Interviewer: What makes this site a hard chemical problem? The target is an acetyltransferase of the GNAT family, from Prevotella, and the binder is a minibinder of 73 residues. Here are the two starting chains.
Target sequence: MMRIKKITAENVNNAELRNLYESSFPKEERIPYDELKYLLDVMPIDFVAYYDGDVFVGLTMVLNREDFSWGWYFAVKEELRGRGYGQQILTALKEKYADRKLVIDIESPKQTDCNNLEQRCRRYEFYKRNGFRDTQTAKSFEGIDYTILLLGEGTFTQMDYDNIIDDLRKFWKNIPKEDLK
Starting binder sequence: SSEASKRSLAKLEELEREFEKALKEAKTREEKLEVIEKYLPELLKLFDEAPIRADFHFYRVMKKMKKALLEVE

The predicted pose of the binder on its target:
Amino acid sequence: MMRIKKITAENVNNAELRNLYESSFPKEERIPYDELKYLLDVMPIDFVAYYDGDVFVGLTMVLNREDFSWGWYFAVKEELRGRGYGQQILTALKEKYADRKLVIDIESPKQTDCNNLEQRCRRYEFYKRNGFRDTQTAKSFEGIDYTILLLGEGTFTQMDYDNIIDDLRKFWKNIPKEDLK
Amino acid sequence: SSEASKRSLAKLEELEREFEKALKEAKTREEKLEVIEKYLPELLKLFDEAPIRADFHFYRVMKKMKKALLEVE
């Protein structure tokens, strides 16, 4: 049975966790790990490490909003992929957020002129078999198309996406000066 | 992951280095404010349309600018 560990500002300084995070998410698409100690104290983030017995296998990070949760990061250790851990972690997420909408973005499998189409399609099918629906809400940035997937009742629209961005930008602008390092 | 996102981050890092150099070379409060006014729009624009996963770079710019403003007064 998978064991979970909540990561807080007090225990985020962990080499295994940092190594997975930094190897899984490109520098251009991630919050720098050193920023997480502060952000975990001041933002409604669920940062979770997953274990099989004593073996660290993966991590998730979810941003909780009043009306839905945004799945920010999800990674399984590369050498442990293909052993069902990704499915077990996603099952845990579905249970934890069962009473609300859970939303993620992925690189769009409809953008066929990319160099990772097979990987995009596998990721898309993984979420779809777990009940995620394609919202048809999309975002393009620097030649990459992203599509938004939703698990749970209701809808997710472009306005909902823009509201996340607006709220994040308000948060960034309002960081107290005494918290800046 | 994408080559375009790597280029945007590299451009951000280049502009940040130019900003830091110009700010260090500025001697007066007015000169420092001029440097901030010159660079802030360019830095913010790079990630203005970023997806959520890359939006942190907007904060990175805001943090750097806020620190620079505090050093002025």
């Amino acid at each position: 049975m998978m064991r979970i560990k909540k990561i807080t500002a007090e225990n985020v300084n962990n080499a295994e966790l940092r190594n997975l995070y930094e190897s899984s998410f490109p520098k251009e698409e991630r919050i720098p790990y050193d920023e997480l100690k502060y952000l975990l104290d001041v933002m409604p983030i669920d940062f979770v490490a997953y274990y099989d017995g004593d073996v660290f296998v993966g991590l998730t990070m979810v941003l909780n909003r009043e009306d839905f949760s945004w799945g920010w990061y999800f990674a399984v250790k590369e050498e442990l992929r293909g052993r069902g851990y990704g499915q077990q972690i996603l099952t845990a997420l579905k249970e934890k957020y069962a009473d609300r909408k859970l939303v993620i973005d992925i690189e769009s499998p409809k953008q066929t002129d990319c160099n990772n189409l097979e990987q995009r399609c596998r990721r898309y099918e993984f979420y779809k078999r777990n009940g995620f629906r394609d919202t048809q809400t999309a975002k393009s940035f620097e030649g990459i198309d992203y599509t938004i997937l939703l698990l749970g009742e209701g809808t997710f629209t472009q306005m909902d996406y823009d509201n996340i961005i607006d709220d994040l930008r308000k948060f960034w602008k309002n960081i107290p000066k005494e918290d800046l390092k | 992951s994408s080559e375009a996102s790597k280029r945007s981050l590299a451009k951000l890092e280049e502009l940040e280095r130019e900003f830091e150099k110009a700010l260090k070379e500025a001697k007066t409060r007015e000169e420092k404010l001029e440097v901030i006014e010159k660079y802030l729009p360019e830095l913010l624009k790079l990630f203005d349309e970023a997806p959520i996963r890359a939006d942190f770079h907007f904060y990175r710019v805001m943090k750097k600018m806020k620190k620079a403003l505090l050093e002025v007064e």

Designer: The site mixes opposites. The target offers greasy and aromatic side chains, such as W70, F141, I165, L168 and W172, but threads charges between them: acids at E28, E29, D105 and E142, bases at K27, R169 and K173. A binder has to bury the first group without stranding the second. The starting binder meets the site with the beginning of helix 1, the end of helix 2 and the loop after it, and much of helix 3. Structures and outcomes alike are computed, not measured: each verdict on binding reflects how a structure prediction model scores the interface of that variant.

Interviewer: The first step makes three edits to the starting design: S1D, L9A and F56W. What do the old residues do?

Designer: On the binder, S1 in the leading loop sits on the target's P26, L9 in helix 1 covers K27 and E28, and F56 in helix 3 rests against I31, P32 and E35. The combination is predicted to weaken binding greatly, so the starting design remains the parent. The model settles on no reliable placement, which leaves no new contacts to read. Shrinking L9 to alanine removes greasy surface and may contribute, but three edits arrive together and none can be singled out.

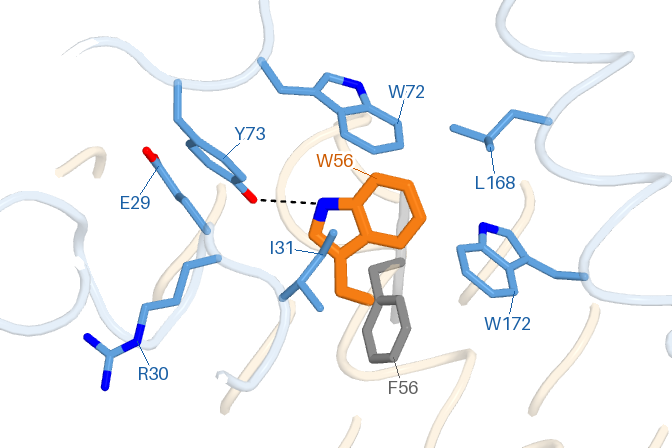
F56W, with the old side chain in gray, the new one in orange and target residues including I31, W72 and W172 in blue. The close-ups each come from a single predicted structure, whose polar contacts are dashed; the text goes by what most predictions agree on, which may be fewer bonds.

Interviewer: Next, D48E and A50E, at the end of helix 2 and in the loop after it.

Designer: Binder D48 pairs its charge with the target's R169, and its backbone hydrogen-bonds there too. A50 is a small residue against F141. This pair is also predicted to weaken binding by a wide margin, and the parent is unchanged. Again no dependable pose emerges. D48E keeps the negative charge, so a plausible problem is A50E, which puts a larger, charged side chain where alanine met an aromatic ring. The step can't separate the two.

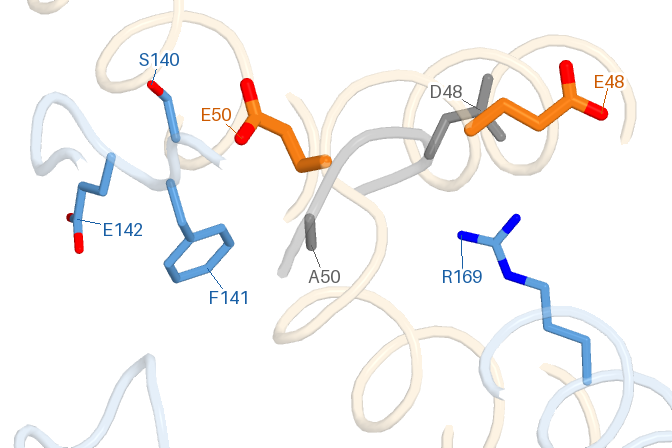
A50E and D48E, drawn with target residues S140, F141, E142 and R169.

Interviewer: Then E13R in helix 1 together with K67Q, far along helix 3.

Designer: E13 forms a salt bridge with the target's K27. K67 lies on L180 and K181 and hydrogen-bonds to the backbone of K181. Predicted binding weakens, plainly but not drastically, and the parent stays. R13 now leans on E28 instead, while Q67 keeps L180, through its side chain and a hydrogen bond to the backbone there. Elsewhere, S2 loses I144, and A4 loses E142. One possible cost is the reversed charge at position 13, which places arginine near the basic K27, though K67Q may share the blame.

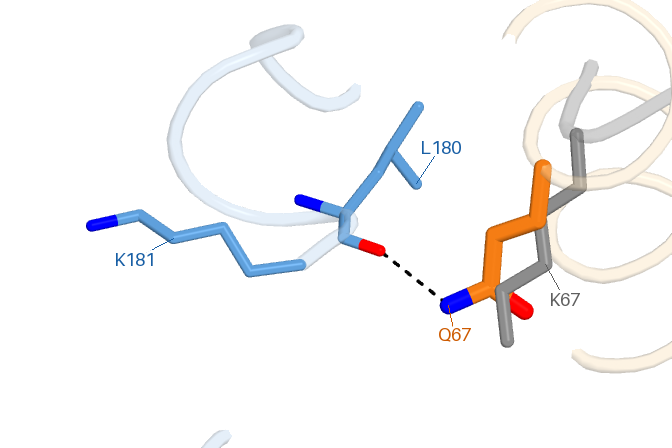
K67Q, drawn with target residues L180 and K181.

Interviewer: What about R53K and Y59R, both in helix 3?

Designer: R53 makes salt bridges with the target's E29 and D105, also touches Y146, and hydrogen-bonds to the backbone of D105. Y59 lies on W172 and I175. Together the edits are predicted to weaken binding, again by a clear but moderate amount, so the parent holds. K53 keeps only E29. R59 still covers W172 and I175 and adds hydrogen bonds to Y38 and the backbone of F171. Y59R may hurt by bringing another positive charge to a region that already holds R169 and K173, but the step doesn't isolate it.

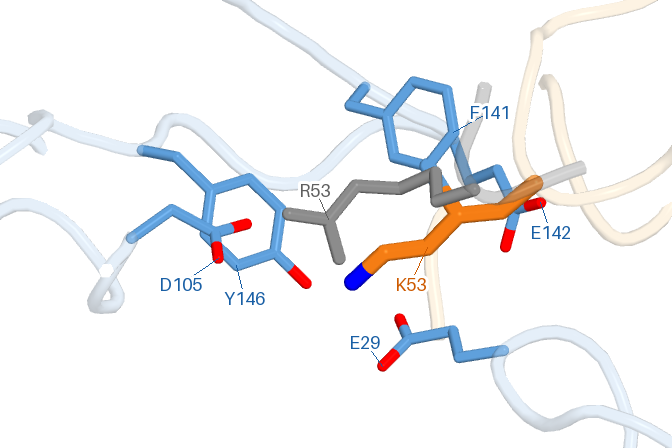
R53K, with the old binder laid onto the new pose and target residues including E29, D105 and Y146.

Interviewer: Now a single edit, L9Y, in helix 1.

Designer: L9 covers K27 and E28 on the target. Changing it to tyrosine is predicted to strengthen binding, and the L9Y design becomes the parent. Y9 touches the same two residues, even as E13 loses its salt bridge with K27 and S5 leaves E28. A larger aromatic side chain that also carries a hydroxyl may simply suit this charged edge better than leucine does.

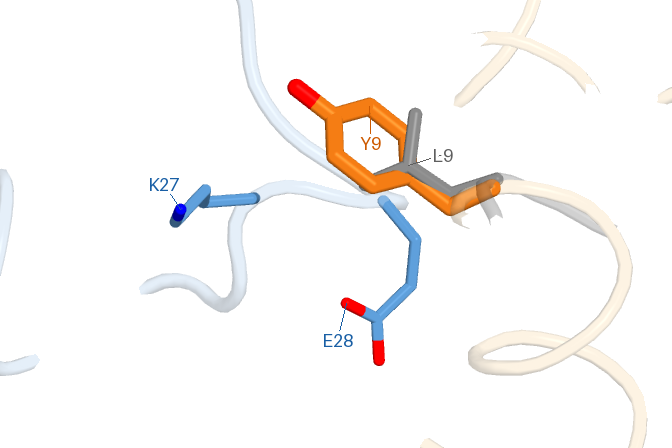
L9Y, drawn with target residues K27 and E28.

Interviewer: One position back, S8T. The change adds one methyl group and keeps the hydroxyl.

Designer: S8 nestles against the target's E142 and hydrogen-bonds to it. The edit is predicted to weaken binding severely, and the L9Y parent stays. With no trustworthy pose, the contacts can't explain why. Since threonine can still hydrogen-bond, the added bulk is the likelier suspect, which would mean a tight fit here.

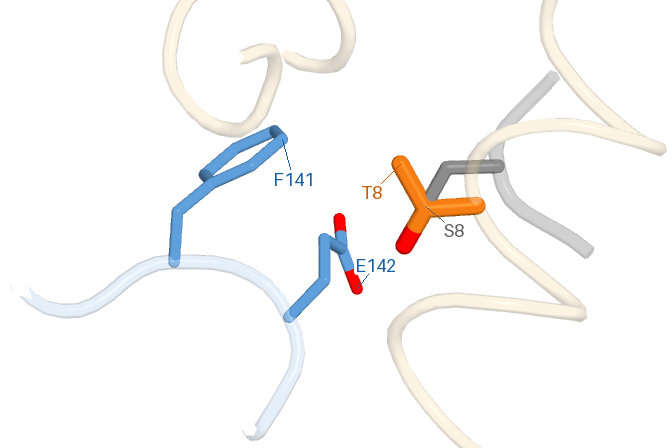
S8T, with the variant laid onto the earlier design's pose and target residues F141 and E142.

Interviewer: The next step pairs A54V with D55M in helix 3.

Designer: A54 only grazes E28. D55 does more: it has a salt bridge with R169, a hydrogen bond to W172 and contact with I165. Predicted binding hardly moves, so the parent is kept. V54 still only grazes E28, while M55 lies across L168, R169 and W172. The binder also shifts, with A4 reaching F141, I144 and Y146 as S8 gives up its hydrogen bond to E142. Perhaps methionine's greasy contacts roughly repay the lost salt bridge.

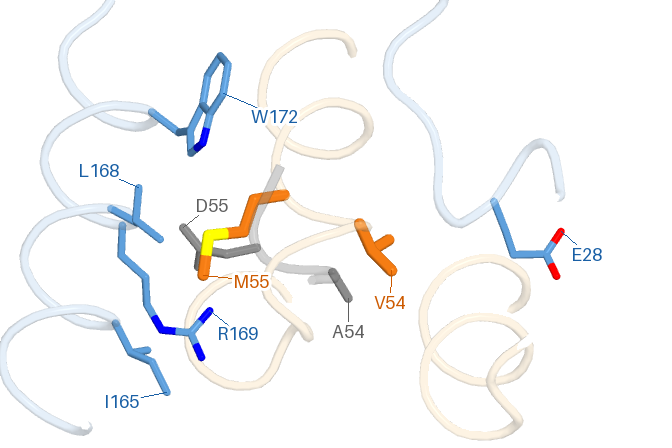
D55M and A54V, drawn with target residues including E28, L168, R169 and W172.

Interviewer: D55M returns, this time with A50S and I52P. What is at stake at those positions?

Designer: A50 touches F141. I52, at the start of helix 3, covers W70, Y161, I164 and I165, and its backbone hydrogen-bonds to Y161. D55 has the polar contacts just described. This trio is predicted to strengthen binding greatly, and it becomes the parent. P52 sits on W70, F141 and I165, M55 again covers L168, R169 and W172, and the backbone of S50 hydrogen-bonds to R169. The pose shifts too, bringing E3 and A4 onto I144. More greasy contact around W70 and W172 may help, but the credit belongs to the set.

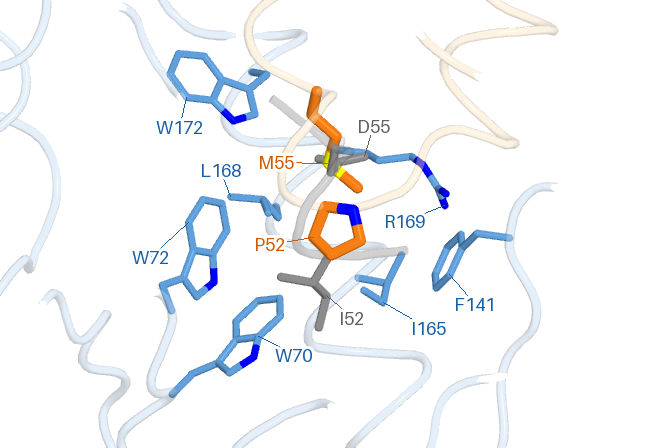
I52P and D55M, drawn with target residues including W70, F141, L168 and W172.

Interviewer: The following edit tests one member of that set by itself: M55D, which puts the aspartate back.

Designer: In this parent, M55 lies on L168, R169 and W172. Reverting it is predicted to weaken binding by a large amount, so methionine stays. D55 regains its salt bridge with R169 but loses L168 and W172, and E3 comes away from I144. The likely reading is that, in this setting, one charge pair doesn't pay for the lost greasy contact. Because this is a single edit, it shows that M55 matters here.

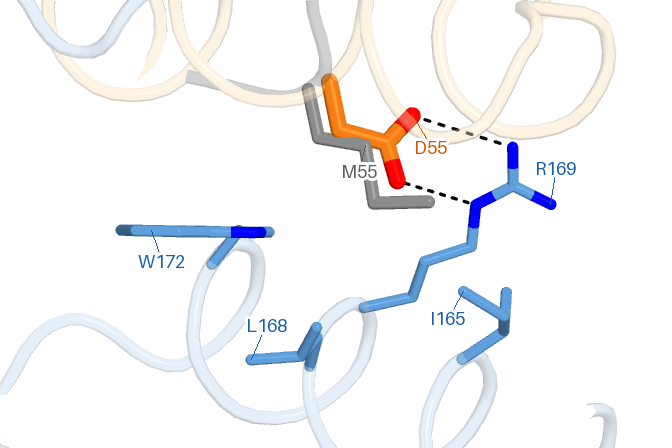
M55D, drawn with target residues I165, L168, R169 and W172.

Interviewer: And M62A, further along helix 3?

Designer: M62 touches the target's K173. Trimming it to alanine leaves predicted binding about where it was, and the parent doesn't change. A62 has no lasting contact with the target, while F47 and S50 pick up contacts with R169. The methionine's single contact, with a charged residue, was probably worth little.

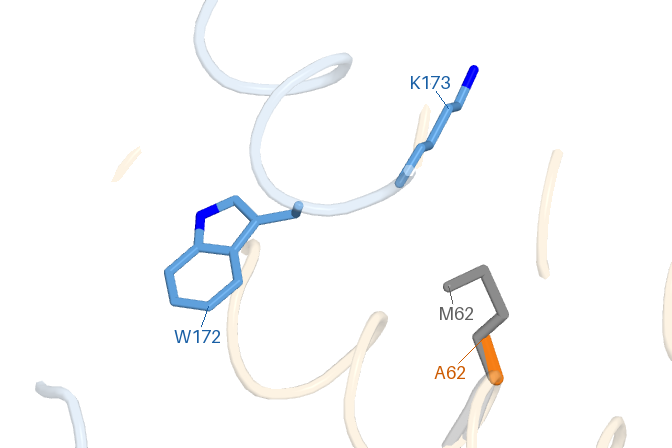
M62A, drawn with target residues W172 and K173.

Interviewer: Three edits at once now: S1G, K6S and D48Q.

Designer: S1 hydrogen-bonds to E29, and its backbone does the same with E107 and Y146. K6 in helix 1 lies on E28. D48 has a salt bridge with K173 and a backbone hydrogen bond to R169. The trio is predicted to weaken binding heavily, and the parent survives. No reliable pose remains to inspect. K6S removes a positive charge beside an acid, which may be part of the cost, but the step can't divide the blame.

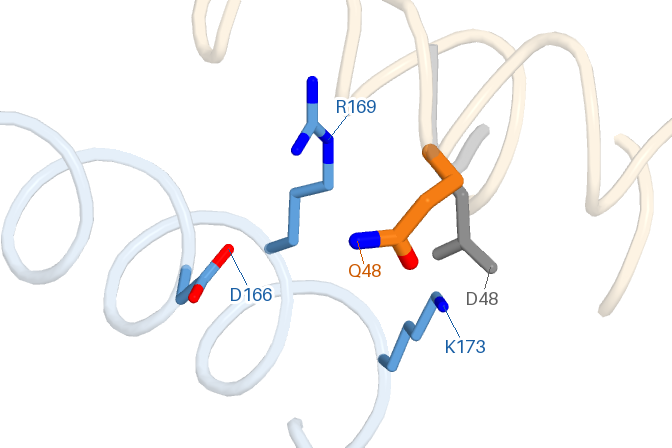
D48Q, with the variant laid onto the earlier design's pose and target residues D166, R169 and K173.

Interviewer: Next come E49R in helix 2 and R53Y in helix 3.

Designer: E49 has only marginal contact with F141 and R169. R53 is busier: it lies on E29 and W72, has a salt bridge with D105 and hydrogen-bonds to the backbone of W72. The result is predicted to be much weaker binding, so neither edit is kept. R49 remains marginal. Y53 touches E29 and D105 and hydrogen-bonds to D105, but it carries no positive charge to set against those two acids. That is a reasonable explanation, though E49R came along with it.

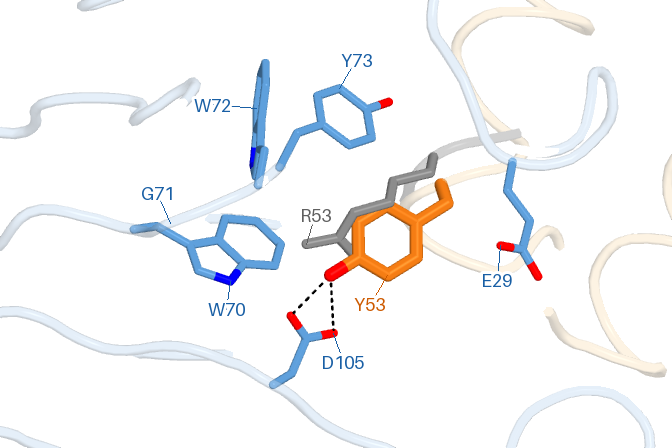
R53Y, drawn with target residues including E29, W72 and D105.

Interviewer: A54V comes back, now beside F56Y.

Designer: A54 still only brushes E28. F56 lies against I31, P32, E35 and W172. Together the edits are predicted to strengthen binding, a clear gain, and they enter the parent. Y56 holds I31, P32 and W172 and exchanges E35 for L39, while V54 adds no new contact. S2 gains a hydrogen bond to E107, and S5 one to E29. Tyrosine keeps an aromatic ring on the greasy patch and adds a polar group that may suit its mixed surroundings. Still, the two edits are not separated.

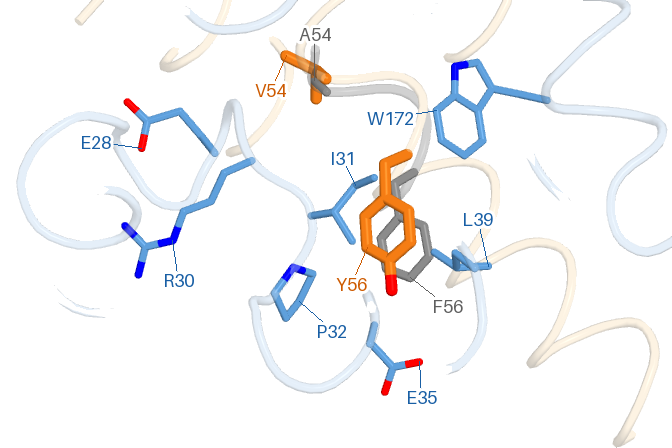
F56Y and A54V, drawn with target residues including E28, I31, P32, L39 and W172.

Interviewer: Then L44Y, in helix 2.

Designer: L44 has no steady contact with the target. The swap is predicted to leave binding essentially unchanged, and the parent stands. Y44 does reach K173, and K63 and K66 gain contacts with I175 and L180. A contact at this charged edge apparently adds little.

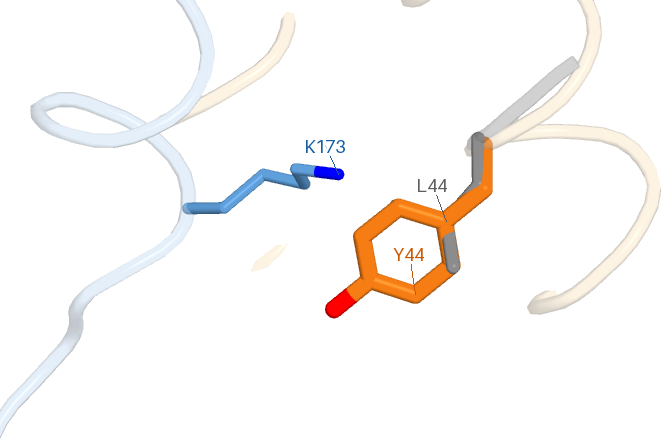
L44Y, drawn with target residue K173.

Interviewer: And R53K with M62G?

Designer: R53 touches E29, has a salt bridge with D105 and hydrogen-bonds to the backbone of G71 and W72. M62 barely meets W172. Predicted binding is again about level, so the parent is retained. K53 keeps only E29, and G62 touches nothing steadily. Lysine preserves the positive charge near the acids, which may be why the lost contacts cost so little.

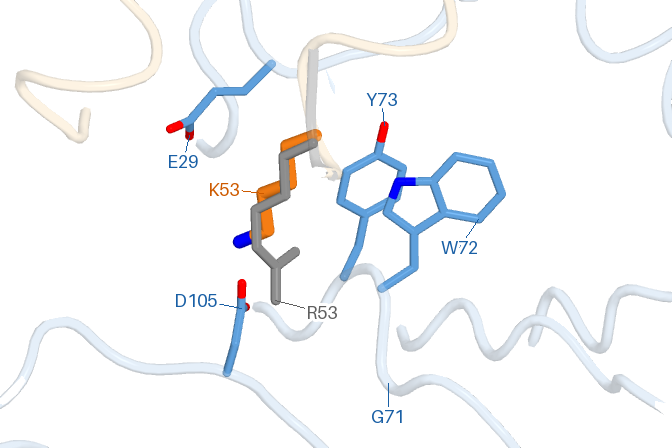
R53K, drawn with target residues including E29, G71, W72 and D105.

Interviewer: Where does that leave the design?

Designer: The best design is the parent from the A54V and F56Y step. It carries L9Y, A50S, I52P, A54V, D55M and F56Y, and its predicted binding is far stronger than the starting design's. Whether it binds in reality is unknown.
Final binder sequence: SSEASKRSYAKLEELEREFEKALKEAKTREEKLEVIEKYLPELLKLFDESPPRVMYHFYRVMKKMKKALLEVE

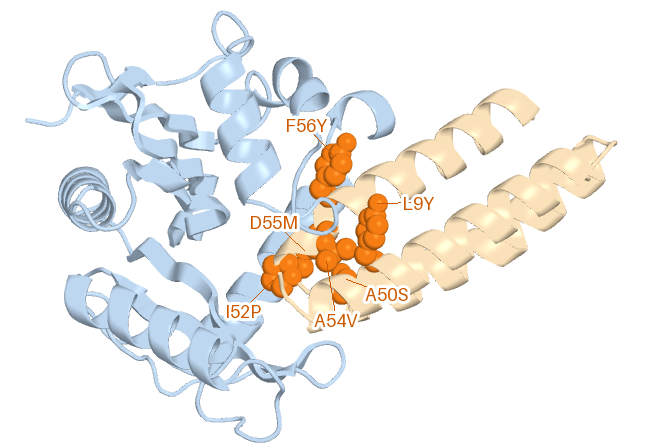
The whole final complex, with the target in pale blue, the binder in pale orange and the side chains that differ from the start as orange spheres.

Interviewer: So what does this target want from a binder?

Designer: The predictions favor a greasy, partly aromatic face on helix 3. Position 55 wants methionine over L168 and W172. Reverting it alone is costly in the later parent, although D55M with A54V changed little earlier. Position 52 seems to suit proline against W70, F141 and I165, but that edit was only tried alongside A50S and D55M. Position 56 favors an aromatic ring on I31, P32 and W172. Tyrosine did well there with A54V, while tryptophan was only tried in a failing trio.

Position 53 wants a positive charge facing E29 and D105. Arginine makes more contacts, yet lysine costs little in the late parent. Tyrosine did badly, with E49R beside it. In helix 1, tyrosine at position 9 is favored over K27 and E28, on the evidence of a single edit. Position 8 should stay a serine against E142, since even threonine is predicted to be very costly.

As for what to avoid, be wary of larger or altered side chains at positions 48 and 50, near R169 and F141, though those losses came in combinations. Don't expect much from positions 44 and 62, where changes barely register. And don't trade greasy contact near W172 for one more salt bridge to R169: at position 55 of the improved design, that exchange is predicted to lose.